The starting design is an 86-residue helical minibinder against an aminoglycoside 6'-acetyltransferase from Rhodobacterales.

Target sequence: MRNYDFRRFTDNDIPLLRQWLHVAHVRAWWPDPDRQIAQFTKHMSDRNFDIRMVNLANRPFAFIFDFDTRASGKAEFSDLPARSRGMGTFVGNPDFLGPGHATGYIEARVHDLRRNHGLVAVGPNTTDTRTISIYRQAGFQPRRLAGTNDGKLVQVMTHL

Starting binder sequence: SDEEIDGYVLSLEILDFITFALSKSDSELTREDFRKLLRYATEALRKAQRAYARAVRRGDKVRARQLKLTIKRIKKLVARAARGAS

Predicted structure:
């Protein structure tokens, strides 16, 4: 049994998040650590965003956030129904890159989010095959391709 | 329904193959891979264009704008596939 805790992100977490953003497997998909920190810091006070640190047995290991798709400005989610949630995440602590953890905490978080929302969506880059596989295992279903504001192609996946 | 949510849906076979092909460099794909990519990307393009036409007819400007961005990216994929298949 895995008991993941989704603790609200605070200023005290910023040094760890910065450390994670410099790790190779995170930097591959989350470039520019200073810009990322600035954006997440801004979102901490935005009612449309919910930012969490994922813990197991009091060990923080992953970063997860969800947001109102219509308030986000993200083109790939802009036409989803009202009250839809978009989601993004990465594992920061490399000890937790092994099988089962990412799928496990993503599934648990989606279950929590769906208590209050009818649809949760993710949009991994079409080339990020590992992340797509993890979302499929967590119960997200691939739906379509979508272009992003910055000219990338993503796979839109939903959990209903 | 899925059509109401996103205006078009692609099959898992199409999505899986496109994901596979996009994860590879051109030197890692065979001519047959590019021919298959061309077929699947062309089908994705047709579906997105039909969804775009529906959005325009309904006056759904948000969905139409999203589909225009999507069509632009899929057209680049079709062009890449056509070059590799030739």
């Amino acid at each position: 049994m895995r008991n993941y805790d989704f603790r609200r992100f605070t200023d005290n977490d910023i040094p760890l998040l910065r450390q994670w953003l410099h790790v190779a497997h995170v930097r591959a998909w989350w470039p520019d650590p200073d810009r990322q920190i600035a954006q997440f810091t801004k979102h901490m006070s935005d009612r449309n965003f919910d930012i969490r640190m994922v813990n197991l047995a009091n060990r923080p290991f992953a970063f997860i956030f969800d947001f109102d798709t219509r308030a986000s400005g993200k083109a790939e989610f802009s036409d989803l129904p009202a009250r839809s949630r978009g989601m993004g995440t990465f594992v920061g602590n490399p000890d937790f890159l092994g099988p089962g953890h990412a799928t496990g905490y993503i599934e648990a978080r989606v279950h929590d989010l769906r208590r209050n929302h009818g649809l949760v969506a993710v949009g991994p880059n079409t080339t990020d095959t590992r992340t797509i596989s993890i979302y499929r295992q967590a119960g997200f279903q691939p739906r379509r391709l979508a272009g992003t504001n910055d000219g990338k192609l993503v796979q839109v996946m939903t959990h209903l | 329904s899925d059509e109401e949510i996103d205006g078009y849906v692609l099959s898992l076979e199409i999505l899986d193959f496109i994901t596979f092909a996009l994860s590879k460099s051109d030197s890692e794909l065979t001519r047959e891979d590019f021919r298959k990519l061309l077929r699947y990307a062309t089908e994705a393009l047709r579906k997105a264009q039909r969804a775009y036409a529906r959005a325009v007819r309904r006056g759904d400007k948000v969905r139409a704008r999203q589909l225009k961005l999507t069509i632009k990216r899929i057209k680049k994929l079709v062009a890449r596939a056509a070059r590799g298949a030739s």

The binder sits across the target strand running from Pro142 to Gly147. The loop after its first helix lies along that strand, while its second and fourth helices flank target Leu145. The second helix also reaches target Thr126 and Arg136, and the fourth reaches the target loop carrying Asp79. All structures and binding changes here come from computer prediction, with nothing measured in the lab.

## Design 1: Tyr8

The replacement p.Tyr8Phe alters a loop residue that rests on target Arg144 and hydrogen-bonds to the backbone of target Leu145. The predicted hold on the target is far looser. Phe8 still meets Arg144, but the hydrogen bond disappears and binder Leu10 leaves Arg144. The site may prefer a polar tip, though the lost bond need not be the whole cause.

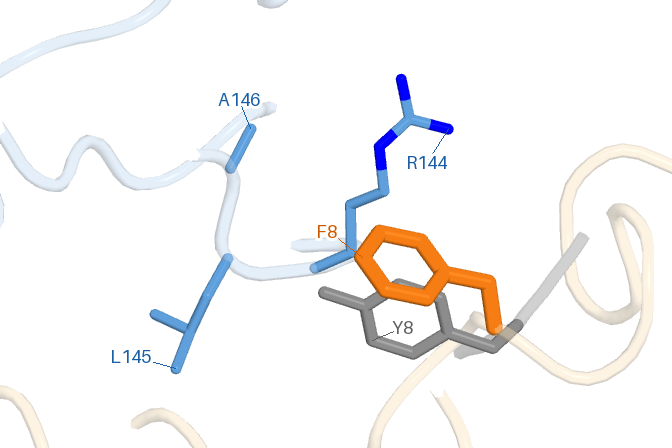
The p.Tyr8Phe site, with the old side chain in gray, the new in orange, and target Arg144, Leu145 and Ala146 in blue. Only one of the repeated predictions is pictured each time, with dashes for its possible hydrogen bonds; the discussion ignores those that don't recur across predictions.

## Design 2: Thr70

In the fourth helix, p.Thr70Trp replaces a residue that touches target Ala146 and hydrogen-bonds to the Gly147 backbone. The model says this likely diminishes binding greatly. No reliable pose emerges, perhaps because an indole cannot fit so close to the strand.

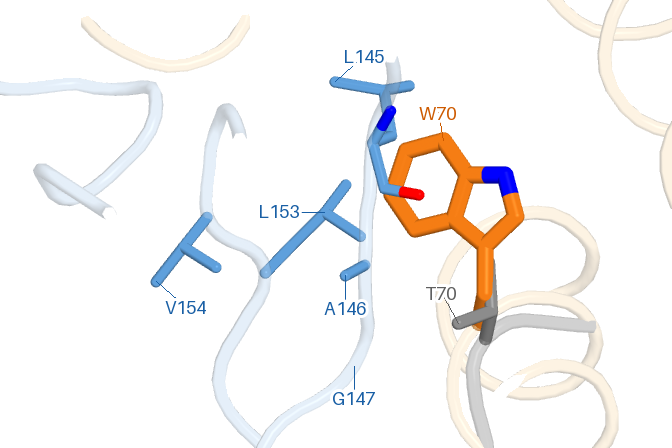
The p.Thr70Trp variant laid onto the baseline pose, near target Leu145, Ala146 and Gly147.

## Design 3: Leu10

Binder Leu10, here changed by p.Leu10Trp, pairs backbones with target Arg143 and lies against Arg144 and Leu145. According to the prediction, the binder becomes much worse at holding the target. Trp10 keeps those contacts, but binder Tyr8 and Ile18 lose theirs with target Leu145, and binder Arg73 leaves target Lys152. The larger ring probably disturbs the surrounding fit.

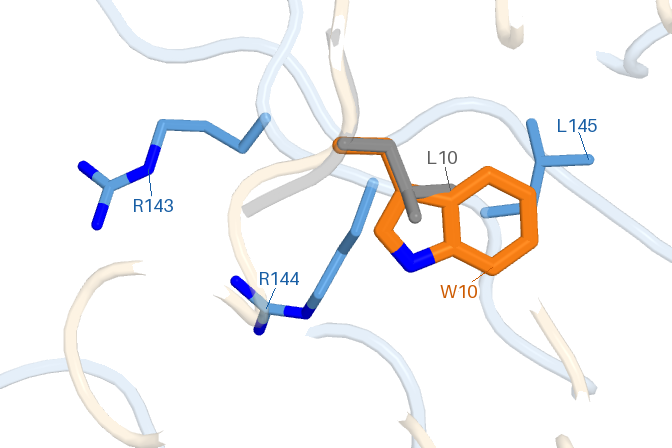
The p.Leu10Trp site beside target Arg143, Arg144 and Leu145.

## Design 4: Val62 and Arg63

This design combines p.Val62Ile and p.Arg63Ile in the fourth helix, where Val62 touches target Ser78 and Arg63 forms a salt bridge with target Asp79. In short, predicted binding is far worse. The isoleucines meet target Gln137 and Arg136 instead, and binder Arg73 leaves target Lys152 and Leu153. The binder appears to have shifted, and neither replacement can be blamed alone.

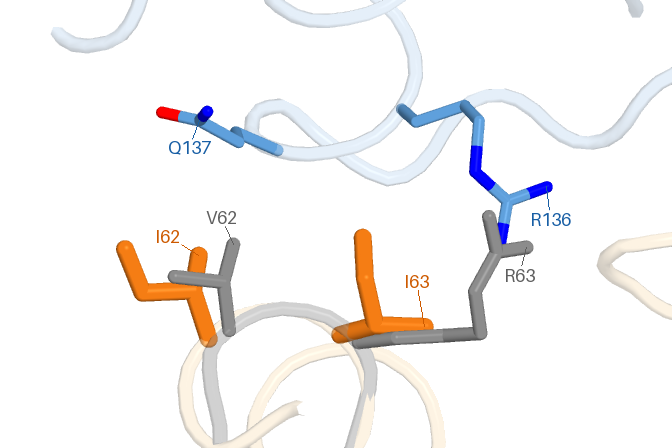
The p.Val62Ile and p.Arg63Ile sites near target Arg136 and Gln137, with the old binder laid onto the new pose.

## Design 5: Leu10

With p.Leu10Lys, a charged residue takes the leucine's place along target Arg143 to Leu145. Modelled recognition of the target is much poorer, and no dependable pose is found. Lysine plausibly suits neither the neighbouring arginines nor the nonpolar Leu145, so both size and chemistry seem to matter here.

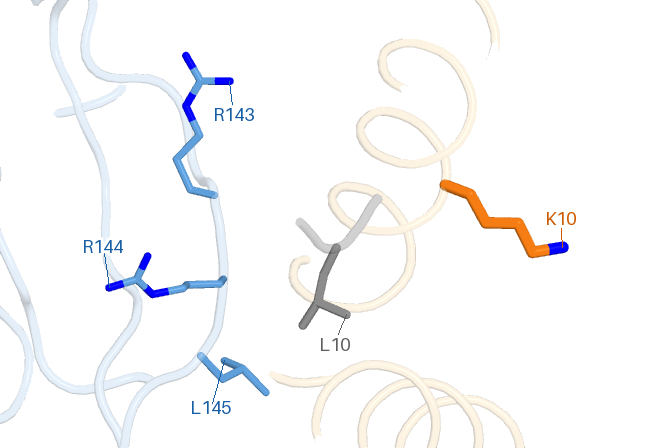
The p.Leu10Lys variant laid onto the baseline pose, beside target Arg143, Arg144 and Leu145.

## Design 6: Thr70

The replacement p.Thr70Val swaps hydroxyl for methyl in the residue that hydrogen-bonds to target Gly147. Predicted affinity decreases sharply. Val70 touches target Leu145 and Ala146 but lacks the bond, and binder Arg73 leaves target Lys152. Since valine matches threonine in size, the hydroxyl itself is probably important.

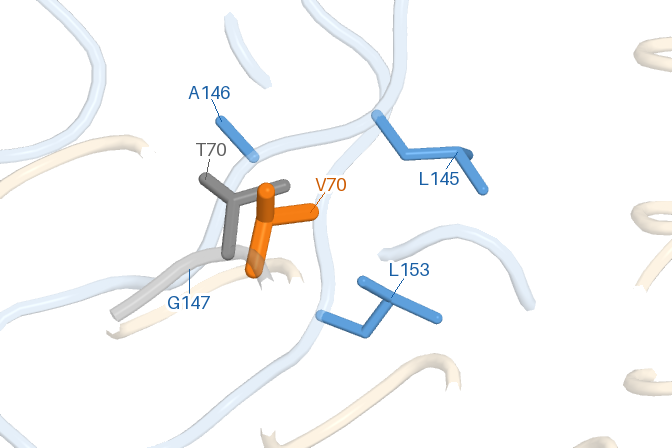
The p.Thr70Val site with target Leu145, Ala146, Gly147 and Leu153.

## Design 7: Leu12

In the second helix, p.Leu12Met changes a residue resting on target Pro142. The computed hold is looser. Met12 touches the same proline, so the contacts leave the loss unexplained.

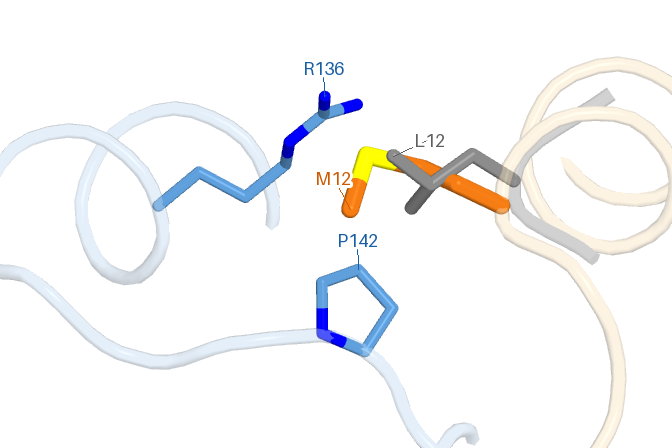
The p.Leu12Met site with target Arg136 and Pro142.

## Design 8: Leu22 and Arg73

Here p.Leu22Asn accompanies p.Arg73Glu. Binder Leu22 lies on target Thr126, while Arg73 hydrogen-bonds to the target's Gly151 backbone and touches Lys152 and Leu153. The model says the pair likely enhances binding, and it becomes the baseline.

Asn22 adds a hydrogen bond to Thr126. Glu73 gives up arginine's hydrogen bond and sits against target Gly147, Gly151 and Leu153, while binder Gln66 gains contact with target Asp79. A polar partner for Thr126 or less positive charge near Lys152 could help, but their effects are not separated.

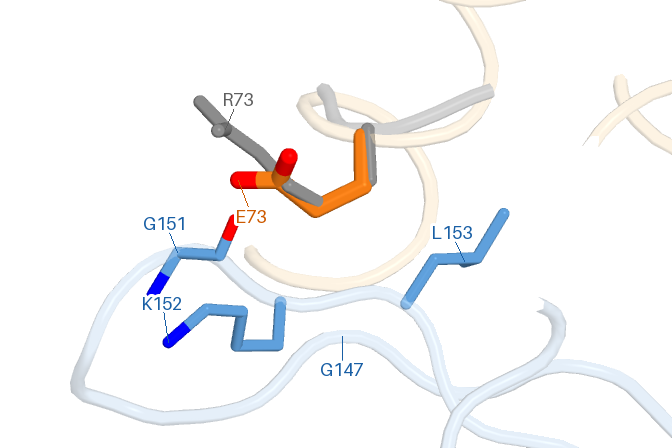
The p.Arg73Glu site with target Gly147, Gly151, Lys152 and Leu153.

## Design 9: Arg63

The replacement p.Arg63Gln alters a residue that makes a salt bridge and a hydrogen bond with target Asp79, close to the like-charged target Arg144. By prediction, the binder holds about as well, and the baseline stays. Gln63 only touches Asp79. Relief from repulsion may offset the lost bonds, and the salt bridge looks dispensable.

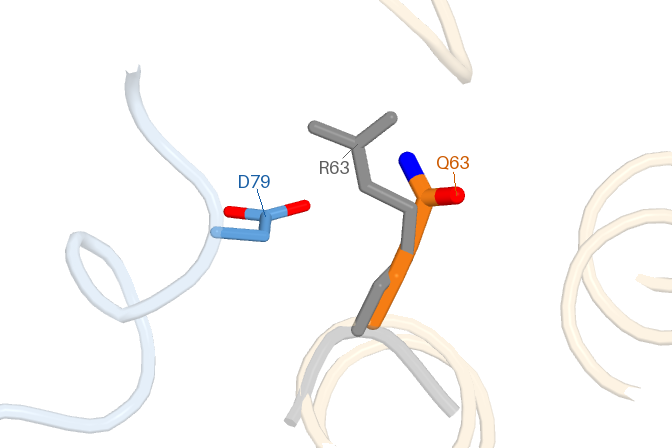
The p.Arg63Gln site beside target Asp79.

## Design 10: Glu3

In the first helix, p.Glu3Met changes a residue with no lasting target contact. The predicted effect is, in a word, neutral, so the baseline stands. Met3 finds no steady partner either, which likely explains the result. Binder Leu12 gains target Arg136, while binder Gln66 loses target Asp79.

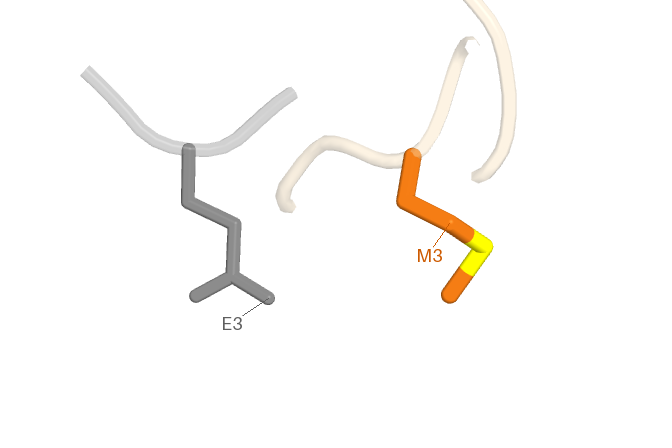
The p.Glu3Met site, with the old binder laid onto the new pose and no target residue close enough to draw.

## Design 11: Glu4 and Tyr8

This design pairs p.Glu4Ile, at a position without steady target contact, with p.Tyr8Glu, at the residue touching target Arg144 and Leu145. Modelled recognition is essentially intact, and the baseline is unchanged. Ile4 grazes target Leu160. Glu8 loses the bond to Leu145 but forms a salt bridge with Arg144, despite lying near target Asp79. That bridge may compensate in a way phenylalanine cannot, although Ile4 could contribute.

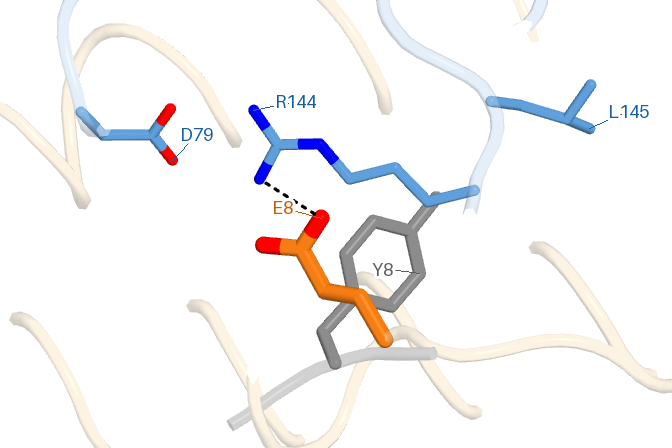
The p.Tyr8Glu site with target Asp79, Arg144 and Leu145.

## Design 12: Leu77

Binder Leu77, replaced in p.Leu77Met, only brushes target Leu153 from the fourth helix. Predicted affinity holds, and the baseline remains. Met77 settles against Leu153 and binder Ser23 reaches target Thr127, but these contacts apparently add little.

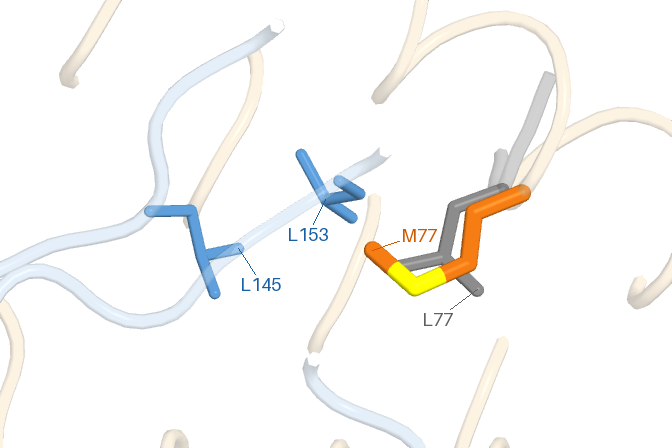
The p.Leu77Met site with target Leu145 and Leu153.

## Design 13: Ile74

The replacement p.Ile74Trp enlarges a fourth-helix residue lying on target Leu145. The modelled grip is far looser. Trp74 still touches Leu145 and some contacts form elsewhere, but binder Leu10 loses its backbone pairing with target Arg143, and binder Tyr8 and Leu15 leave target Arg144. The bulk probably pries the binder off the strand.

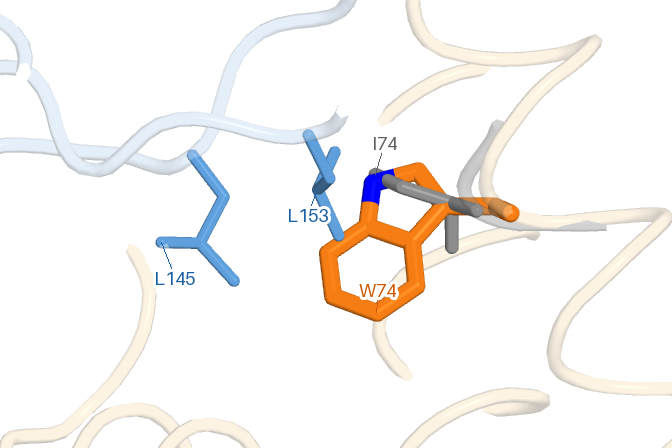
The p.Ile74Trp site with target Leu145 and Leu153.

## Design 14: Asn22

With p.Asn22Ser, the residue hydrogen-bonded to target Thr126 is shortened. The model suggests little effect on binding, so the baseline is kept. Ser22 touches Thr126 without the bond, and binder Asp6 gains a salt bridge with target Arg144. The bond to Thr126 thus seems inessential.

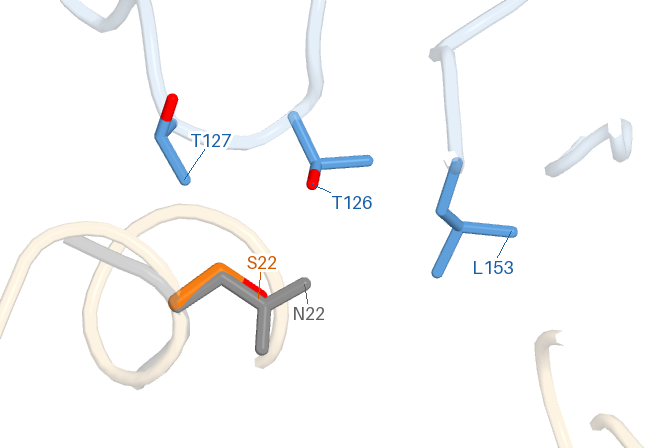
The p.Asn22Ser site with target Thr126, Thr127 and Leu153.

## Design 15: Glu4

The replacement p.Glu4Lys reverses a first-helix charge that has no steady target partner. The binder is predicted to be no better or worse at holding the target, and the baseline stays. Lys4 skims target Pro81 and Leu160, probably too lightly to matter, and binder Ile5 meets target Thr158. Binder Tyr8 and Arg63 lose their hydrogen bonds to the target backbone, so Tyr8's bond alone is unlikely to explain design 1.

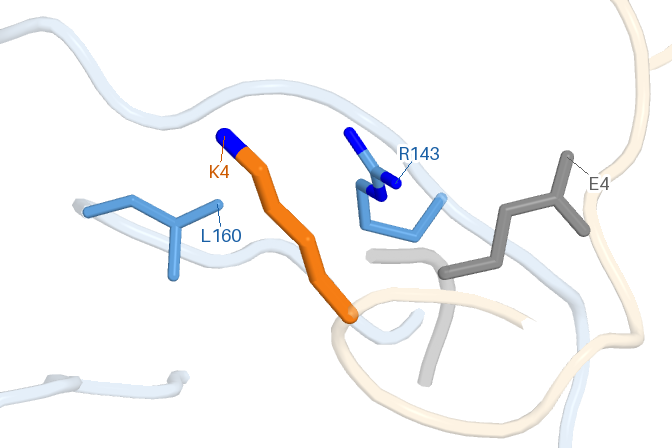
The p.Glu4Lys site with target Arg143 and Leu160.

## Design 16: Asp6

Also in the first helix, p.Asp6Phe changes a residue without steady target contact in the baseline. In a word, predicted binding is better, and this becomes the baseline. Phe6 nestles against target Leu80, Arg143 and Thr158, and its backbone hydrogen-bonds to Arg144. Binder Ile5 and Val62 gain target Pro81 and Asp79 respectively, while binder Leu15 leaves Arg144. The ring likely covers a partly nonpolar patch that aspartate leaves unused.

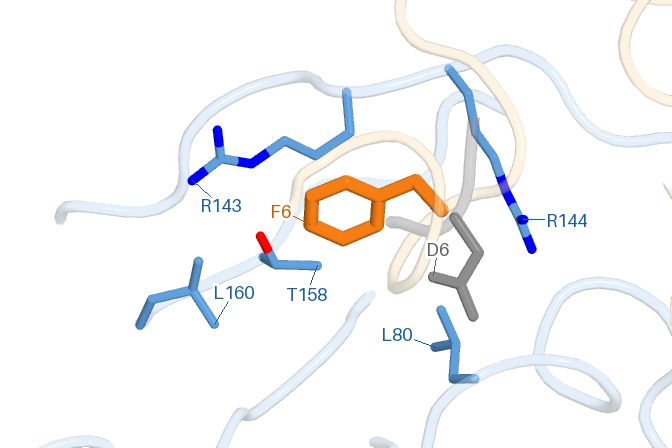
The p.Asp6Phe site with target Leu80, Arg143, Arg144 and Thr158, the old binder laid onto the new pose.

## What the predictions favor

The best design carries p.Asp6Phe, p.Leu22Asn and p.Arg73Glu. It has a confidently modelled interface and is predicted to bind far better than the start.

Final binder sequence: SDEEIFGYVLSLEILDFITFANSKSDSELTREDFRKLLRYATEALRKAQRAYARAVRRGDKVRARQLKLTIKEIKKLVARAARGAS

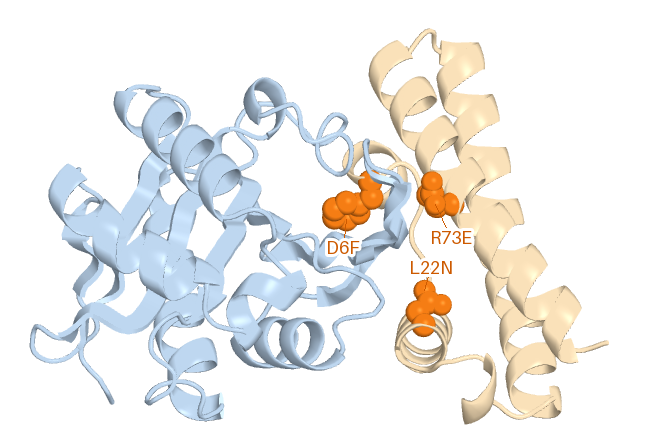
The final complex, with the target pale blue, the binder pale orange, and side chains that differ from the start as orange spheres.

The predictions favor a close fit along target Pro142 to Gly147. On the binder, that means leucine at 10 with its backbone paired to target Arg143, leucine at 12 on target Pro142, threonine at 70 bonded to target Gly147, and a compact hydrophobic residue at 74 on target Leu145. Position 8 appears to need a polar tip near target Arg144. An aromatic ring at 6 extends the interface toward target Leu80 and Thr158, and a small polar residue at 22 with glutamate at 73 is favored as a pair.

Binder positions 3, 4 and 77 tolerate the replacements tried, and 63 accepts glutamine. The predictions argue against tryptophan at 10, 70 or 74, lysine at 10, methionine at 12, paired isoleucines at 62 and 63, and nonpolar look-alikes for Tyr8 and Thr70.